Mutating an antibody Fv against a TlpA family disulfide reductase

The target, a Sphingobacterium TlpA family protein disulfide reductase, or possibly one domain of it: MLEFWYLGCAPCREDHKKMKLISKSLKDKKVEVIGLSTDENILEWQKYLRNNEYDWTNYVVPETNTLLNDLKISSYPSYFLIDSNYNFIGVFANINQFQYDFLDKLK

The starting Fv: VH: EVQLQESGPSLVKPSQTLSLTCSVTGDSVTSDPWSWIRKFPGNKLEYMGYINTSGGTYYHPSLKSRISITRDTSKNQHYLQLSSVTTEDTATYYCANRLFEYWGEGTLVTVSA VL: DIVLTQSPATLSVTPGDSVSLSCRASQSVGWQLHWYQQKSHESPRLLIKYAFIRNSGIPSRFSGSGSGTDFTLSINSVETEDFGMYFCQQRNELPQTFGGGTKLEIK

Here is the predicted structure of the unmutated complex.
């Protein structure tokens, strides 16, 4: 699952707390989270992730990146669920929608 | 494959309780949240509520005083009860899974004296 | 409750025409906008989920676009089997709501 976020986004930071709480469910159901942040201050971005022990994969992506433009990301956070063949299977405005529409359905 | 089938009386008198059954095949009644939806004459769709995998329920606020959604895991069925019906409750009633990927065939219920 | 307004109410076309159906939300629903087809005496059929993702088995002539409040269902080269009712649905907040529908009919 791709999570688009930035450090100044309060809803993003609230979702990270919930993502940490459900981390066992994510692992058990083989959902990999990849955070994609538009932050330019890499040191503050790294400090935030380290200090909160958010240990899922994270990258910084420039706002000029074609992925952001092609997906027309207009609000944060945004979550894009993809399968192993890179097909989109869901899009969510927050982690609770993902949990409810997809994660809780997996058995 | 998952299949849903509604059953129950097609005619109900005003002030009575409407009772419908949704039978699920190809999946467990506890494996997905299940919803009830109705379609009024004139093609208006109304979401009624759901029962989730833990047995917790949600009801549309306009129906909350009259609606009950329950399940029987041994029969793999969901149930809709709507009390104190009026002619305005005349509709086709559907059951569906939470993401509305699977719908039952629908059952027309007419409320008439 | 979030009101979904579909337009036009009726759309008369000839097979082979390309058409667009509109759904407008009274407040933002993010990506939680889904499209259904319902033919006479049939149950609704999920066409497009999360505004732009085709459901499994849906022909490629169907596509969805939009986010937030303004959404479009497009049908390229309408076939005779496509005539019927089309509904949009939001699942961004409870109660979930449906649009009033657009009837696609033969001219």
């Amino acid at each position: 699952m791709l999570e688009f976020w930035y450090l100044g986004c309060a809803p993003c930071r609230e979702d990270h707390k919930k993502m940490k709480l459900i981390s066992k469910s994510l692992k058990d159901k083989k959902v990999e989270v990849i955070g994609l942040s538009t932050d330019e201050n890499i040191l503050e971005w790294q400090k935030y992730l380290r200090n909160n022990e958010y240990d899922w994969t994270n990258y910084v992506v420039p706002e000029t990146n074609t992925l952001l433009n092609d997906l027309k990301i207009s609000s944060y956070p945004s979550y894009f669920l993809i399968d192993s063949n890179y097909n989109f299977i869901g899009v969510f405005a927050n982690i609770n929608q993902f949990q409810y529409d997809f994660l809780d359905k997996l058995k | 494959e998952v299949q849903l089938q509604e059953s129950g009386p097609s005619l109900v008198k005003p002030s009575q309780t409407l009772s419908l059954t949704c039978s699920v095949t190809g999946d467990s009644v506890t494996s997905d949240p299940w919803s009830w939806i109705r379609k009024f004459p004139g093609n208006k769709l109304e979401y009624m509520g759901y029962i989730n995998t833990s047995g917790g329920t949600y009801y549309h606020p306009s129906l909350k005083s009259r609606i009950s959604i329950t399940r029987d895991t041994s029969k793999n069925q969901h149930y809709l009860q709507l009390s104190s019906v009026t002619t305005e409750d005349t509709a086709t009633y559907y059951c569906a899974n939470r993401l509305f990927e699977y719908w039952g065939e629908g059952t027309l219920v007419t409320v008439s004296a | 409750d979030i009101v979904l307004t579909q337009s036009p109410a009726t759309l008369s076309v000839t097979p082979g025409d390309s058409v667009s159906l509109s759904c407008r939300a009274s407040q933002s629903v993010g990506w939680q906008l889904h499209w259904y087809q319902q033919k006479s005496h049939e149950s609704p059929r999920l066409l497009i989920k999360y505004a732009f993702i085709r459901n499994s088995g849906i022909p490629s002539r169907f596509s969805g676009s939009g986010s937030g409040t303004d959404f479009t269902l497009s049908i390229n080269s309408v076939e005779t089997e496509d005539f019927g009712m089309y509904f949009c649905q939001q699942r961004n907040e409870l109660p979930q709501t449906f649009g009033g529908g657009t009837k696609l009919e033969i001219k």

Antibody residues are marked HC (heavy chain) or LC (light chain) and numbered sequentially along each chain; all other residues are the target's. Every structure here was predicted, and every verdict on binding was calculated from such a structure, not measured.

The site combined a largely hydrophobic strand surface with a polar helix. From CDR-L2, LC Tyr50, LC Phe52 and LC Ile53 covered Phe80 and the stretch from Phe88 to Phe92, while LC Trp31 touched Val91. On the helix, Asp101 formed a salt bridge with LC Arg91 and hydrogen bonds with LC Tyr50 and LC Gln32. Gln97 hydrogen-bonded to LC Asn92, and CDR-H3 met Tyr100, Asp101 and Lys105. Each mutant was made from, and compared with, the best design so far, called the reference.

1. The mutant HC L99I + LC Y50F + LC R91K was predicted to bind much worse. All three original residues had contacted Asp101, through packing, a hydrogen bond and a salt bridge, respectively. Phenylalanine lacks tyrosine's hydroxyl, lysine offers fewer hydrogen-bonding geometries than arginine, and isoleucine branches closer to the backbone than leucine. No reliable pose emerged, perhaps because these conservative changes together unsettled the surroundings of one carboxylate.

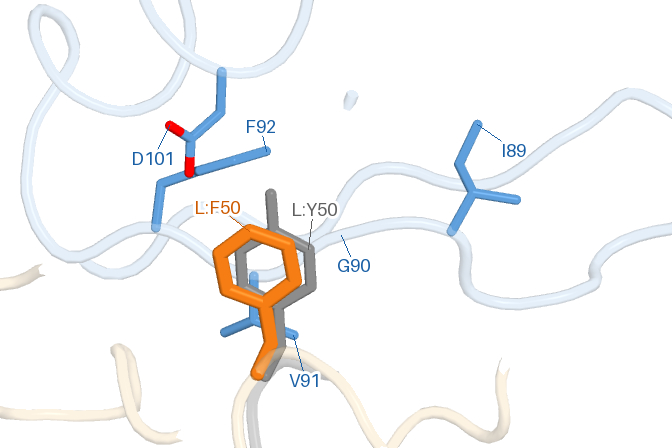
LC Y50F is overlaid on the reference pose, with the old side chain in gray, the new one in orange, and target residues Ile89 to Phe92 and Asp101 in blue. These views use one predicted model apiece and draw its polar contacts as dashes; only those that persist from model to model count as bonds in the text.

2. LC F52V alone made predicted binding far weaker. The CDR-L2 phenylalanine had rested against Phe80, Phe88 and Val91, and the mutant could not be placed with confidence. Valine is also hydrophobic, but it probably lacked the reach and flat surface to span this aromatic patch.

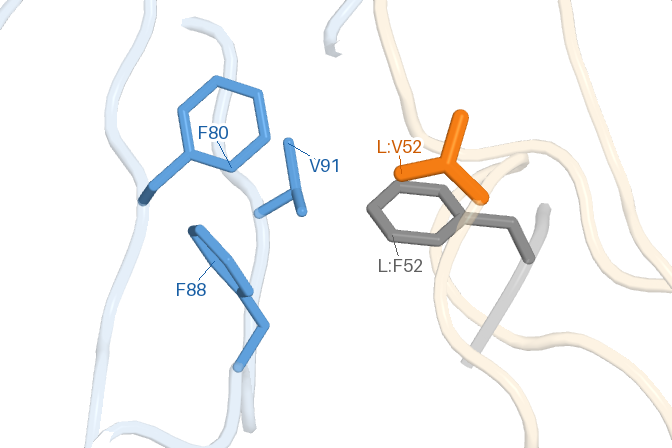
LC F52V is shown with Phe80, Phe88 and Val91.

3. HC Y50F + LC Y50D + LC I53P ranked far worse, with no dependable pose. HC Tyr50, in CDR-H2, had only grazed Tyr100. LC Tyr50, however, had lain along Gly90, Val91 and Phe92, and LC Ile53 along Phe88, Ile89 and Gly90. Aspartate could have repelled Asp101 while giving up the ring's packing, and proline may have distorted CDR-L2.

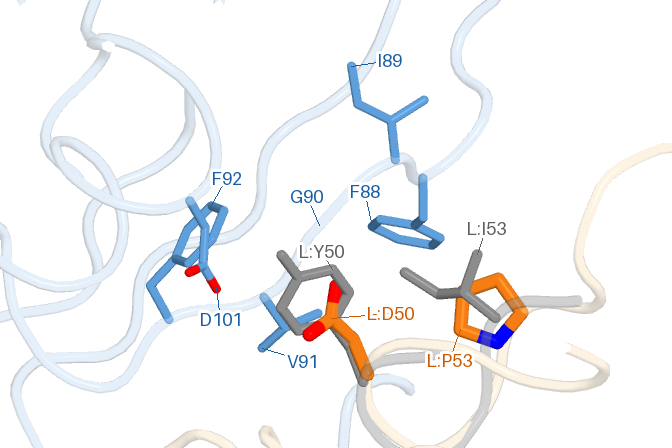
LC Y50D + LC I53P is overlaid on the reference pose beside Phe88 to Phe92 and Asp101.

4. The combination HC D32E + LC Y50F + LC F52M was predicted to be severely damaging. The CDR-H1 mutation lengthened an acid that had made only marginal contact with Lys105. The others removed the hydroxyl bonded to Asp101 and put a flexible chain in place of the ring against Phe80 and Phe88. Either LC change might account for the uncertain pose, but their effects could not be separated.

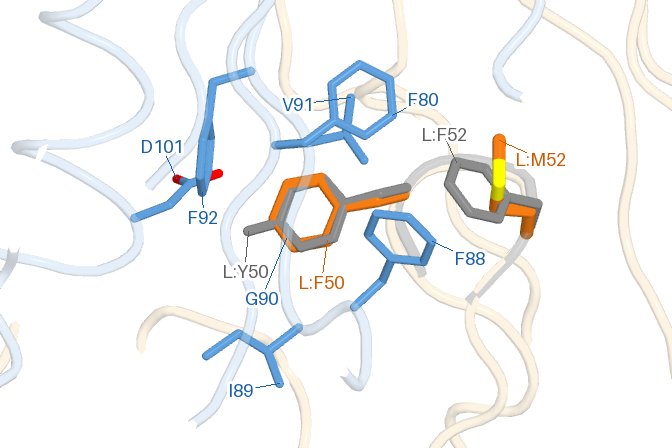
LC Y50F + LC F52M is superimposed on the reference pose near Phe80, Phe88 to Phe92 and Asp101.

5. With LC W31R, predicted binding was stronger. The CDR-L1 tryptophan had simply leaned on Val91. Arginine kept that contact and added hydrogen bonds to the backbone of Leu71 and Lys72, while neighboring LC Gln32 gained one to the backbone of Val91. Arginine's hydrocarbon stem can pack while its tip donates to carbonyl oxygens, which plausibly explained the gain. This mutant became the reference.

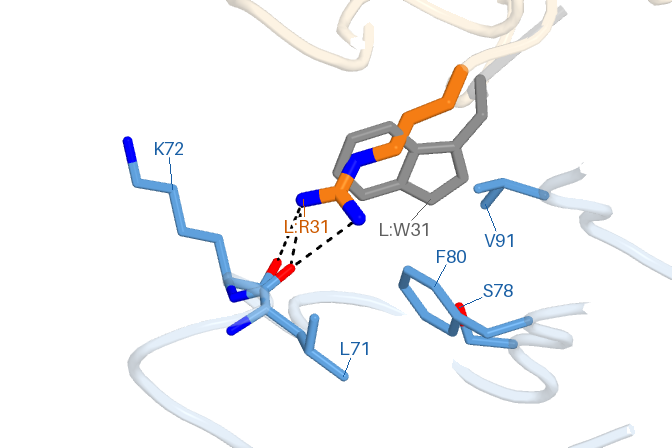
LC W31R is shown among Leu71, Lys72, Ser78, Phe80 and Val91.

6. By the model, HC S31Y + HC E101W + LC N92Q was much less likely to bind. HC Ser31 had brushed Lys107, HC Glu101 had formed a salt bridge with Lys105, and LC Asn92 had hydrogen-bonded to Gln97. The mutant had no credible pose. Two bulky rings, a lost charge and a lengthened amide may each have fitted poorly along this polar part of the site.

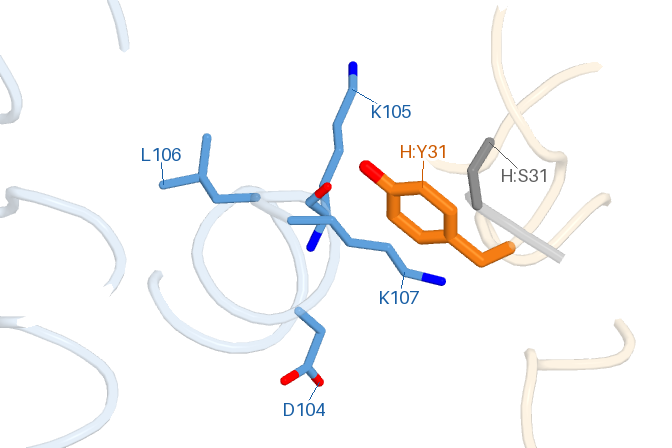
HC S31Y is overlaid on the reference pose next to Asp104 to Lys107.

7. LC R31P + LC R91N was predicted to bind far worse, and its placement was unreliable. Proline could not reproduce the hydrogen bonds from LC Arg31 to the Leu71 and Lys72 backbone. In CDR-L3, short, neutral asparagine could not replace the salt bridge to Asp101. Losing both polar anchors was a likely explanation.

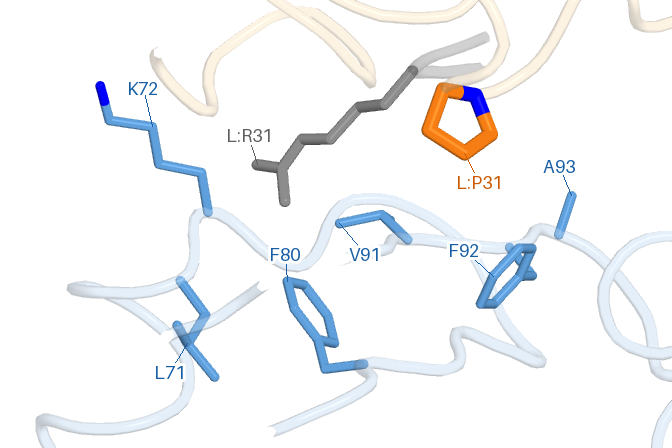
LC R31P is shown with Leu71, Lys72, Phe80 and Val91 to Ala93.

8. For LC Y50W + LC F52L, predicted binding fell sharply, and no convincing pose remained. In the reference, LC Tyr50 touched Phe102 as well as Gly90 to Phe92, and still bonded to Asp101. Tryptophan is wider and holds its hydrogen-bond donor elsewhere, while leucine offers Phe80 and Phe88 no ring. The result suggested that this surface needed particular shapes as well as hydrophobicity.

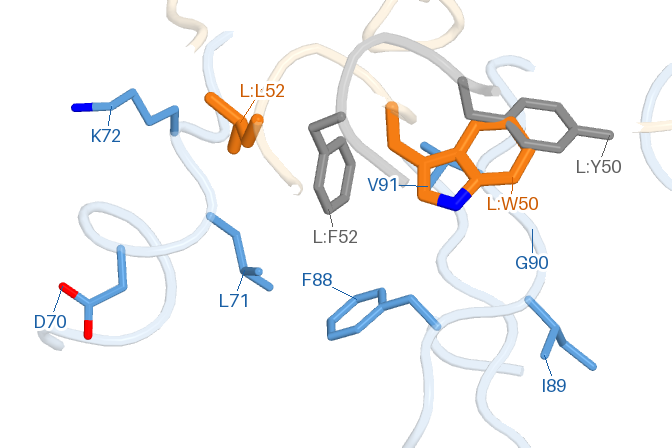
LC Y50W + LC F52L is shown with Asp70 to Lys72 and Phe88 to Val91.

9. The pair HC S31E + LC I53D ranked much worse. Glutamate might in principle have attracted Lys107, which the serine had scarcely reached, but no trustworthy pose was available to show this. Aspartate replaced the isoleucine covering Phe88, Ile89 and Gly90. Stripping water from a carboxylate against nonpolar groups is costly, making this the likelier liability.

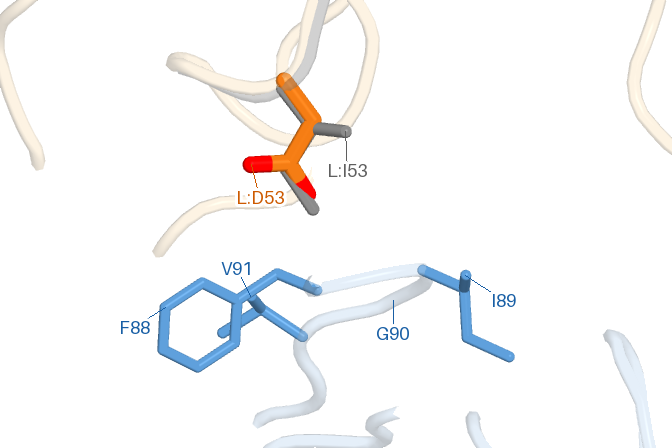
LC I53D is superimposed on the reference pose beside Phe88 to Val91.

10. HC S54E + LC G30H was predicted to be advantageous. Neither original residue had made a persistent target contact, nor did the new CDR-H2 glutamate. The CDR-L1 histidine, however, settled against Ala93, supplying a side chain where glycine had none. That added packing was the apparent benefit, although neither mutation was tested alone. Both joined LC W31R in the reference.

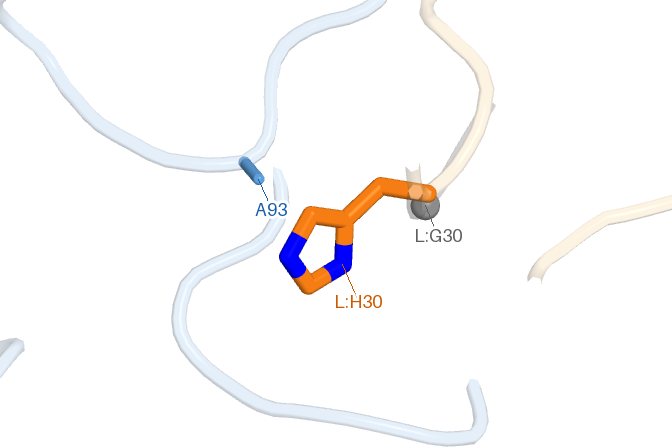
LC G30H is shown beside Ala93.

11. The mutant HC L99K + LC Y50I + LC F52Y was far less likely to bind, by the model, which found no secure pose. Lysine offered a positive charge where leucine had touched Asp101, but isoleucine removed the ring and hydroxyl that had engaged the strand and Asp101. Tyrosine added a polar group to the ring contacting Phe88 and Val91. Any electrostatic gain was presumably outweighed by poorer fit.

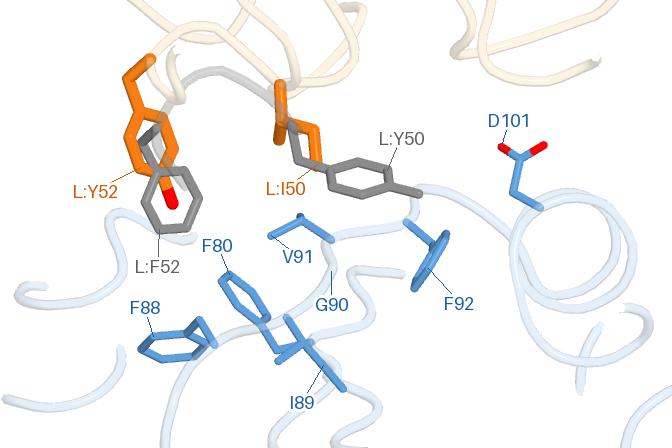
LC Y50I + LC F52Y is shown with Phe80, Phe88 to Phe92 and Asp101.

12. Predicted binding was much weaker for HC Y50V + LC Y50N. The valine lost the faint contact of HC Tyr50 with Tyr100. The asparagine made a hydrogen bond to the Val91 backbone, but gave up the bond to Asp101 and the packing against Gly90, Val91, Phe92 and Phe102. A new hydrogen bond was apparently poor compensation for a well-seated aromatic side chain.

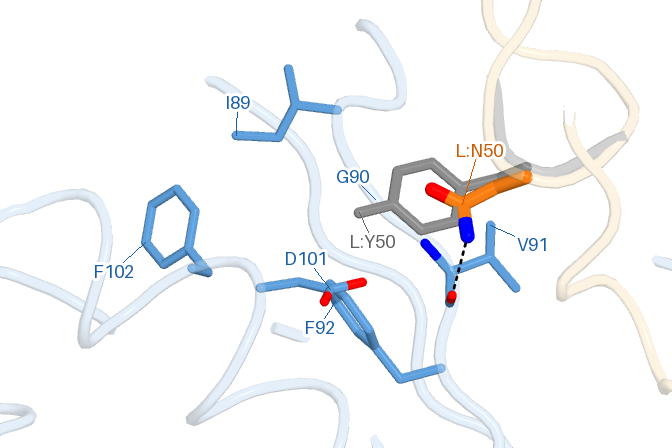
LC Y50N is shown near Ile89 to Phe92, Asp101 and Phe102.

13. LC K49V + LC I53V was predicted to be highly damaging, leaving the pose unresolved. The framework lysine had only skimmed Ile89, and valine at LC position 53 trimmed just one carbon from the side chain against Phe88, Ile89 and Gly90. These contacts did not readily explain so large a loss; the framework change may have altered the support for CDR-L2.

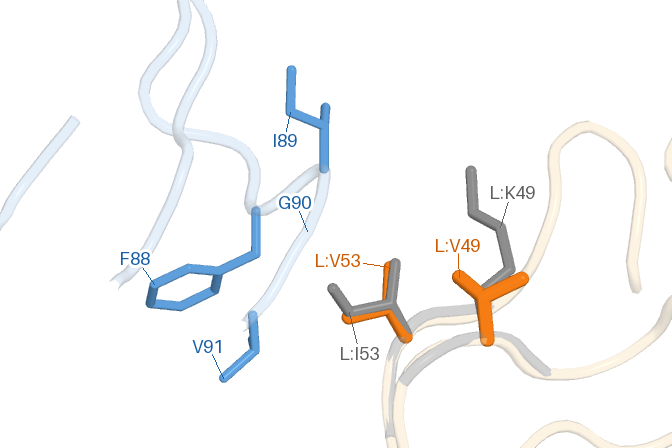
LC K49V + LC I53V is overlaid on the reference pose alongside Phe88 to Val91.

14. HC R98D + LC I53L ranked far worse and yielded no reliable complex. The CDR-H3 arginine had hydrogen-bonded to the Tyr100 backbone and lain against Tyr100 and Asp101. Aspartate there may have been repelled by Asp101. Leucine preserved the size of LC Ile53 but shifted its branch, possibly spoiling the fit against Phe88 to Gly90.

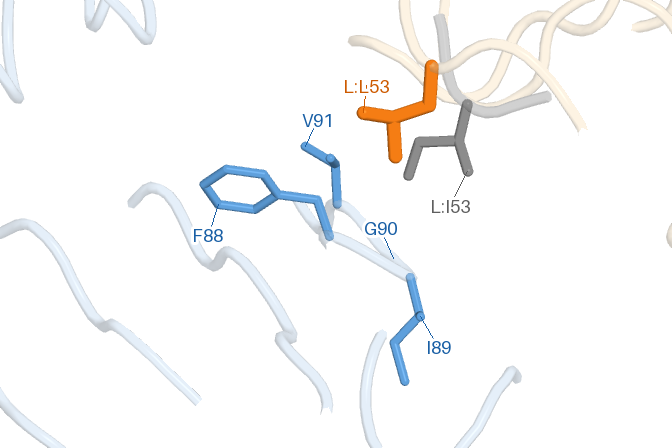
LC I53L is shown with Phe88 to Val91.

15. The mutant HC T53I + HC R98S + LC N55H was predicted to bind better. In CDR-H2, isoleucine reached Asp104 and Lys105, where threonine had made no lasting contact. Serine exchanged the arginine's contacts with Tyr100 and Asp101 for a hydrogen bond to Lys105. HC Asp32 also gained packing and a salt bridge with Lys105, and HC Asp27 a salt bridge with Lys107. LC position 55 had no stable contact before or after. A smaller, neutral residue at HC position 98 may have let the heavy chain settle around these lysines, though no mutation could be credited individually. All three were kept.

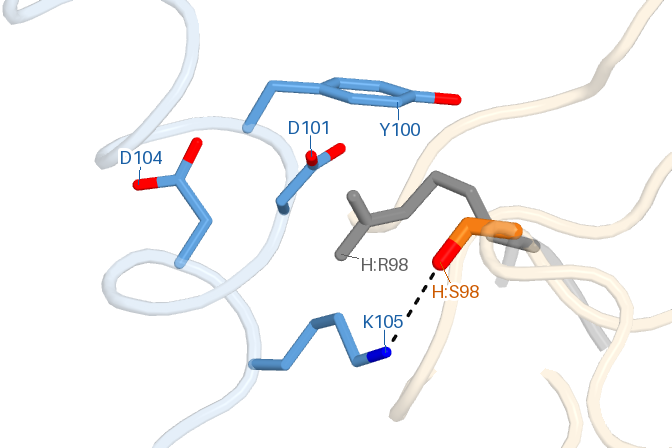
HC R98S is shown with Tyr100, Asp101, Asp104 and Lys105.

The best design carried HC T53I + HC S54E + HC R98S + LC G30H + LC W31R + LC N55H: VH: EVQLQESGPSLVKPSQTLSLTCSVTGDSVTSDPWSWIRKFPGNKLEYMGYINIEGGTYYHPSLKSRISITRDTSKNQHYLQLSSVTTEDTATYYCANSLFEYWGEGTLVTVSA VL: DIVLTQSPATLSVTPGDSVSLSCRASQSVHRQLHWYQQKSHESPRLLIKYAFIRHSGIPSRFSGSGSGTDFTLSINSVETEDFGMYFCQQRNELPQTFGGGTKLEIK

It ranked far better than the starting Fv, although its predicted interface was only moderately confident.

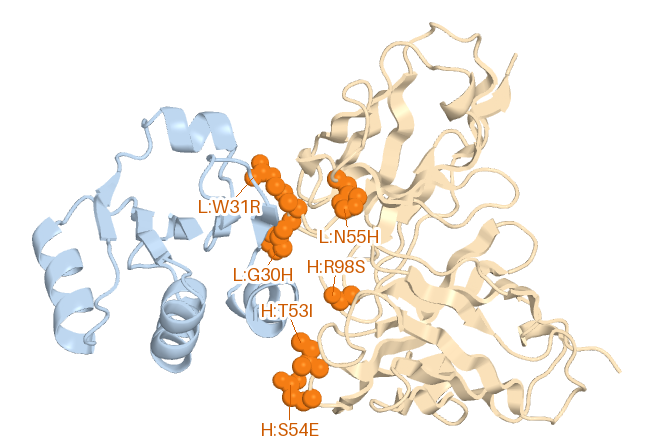
The whole final complex is shown with the target in pale blue, the Fv in pale orange and the mutated side chains as orange spheres.

For this target, the predictions favored a closely fitted hydrophobic cover over Phe88 to Phe92: tyrosine at LC position 50, phenylalanine at 52 and isoleucine at 53. Every mutant altering this trio ranked far worse, though only LC F52V was tested alone. Around it, the favored designs met Asp101 with LC Arg91, the LC Tyr50 hydroxyl and HC Leu99, and Gln97 with the amides of LC Gln32 and LC Asn92.

The predicted gains came at the edges. Arginine at LC position 31 reached the Leu71 and Lys72 backbone, the only benefit traced to a single mutation, and histidine at LC position 30 covered Ala93. Lys105 and Lys107 were matched by the acids HC Asp32 and HC Asp27, with HC Pro33, HC Ile53 and a small polar HC Ser98 also surrounding Lys105.

The predictions argued against shrinking or reshaping the CDR-L2 trio, removing the partners of Asp101, and placing acids against the hydrophobic strand or beside Asp101. HC Glu54 also deserved caution: it was carried along without a demonstrated benefit and ended close to the like-charged Asp104.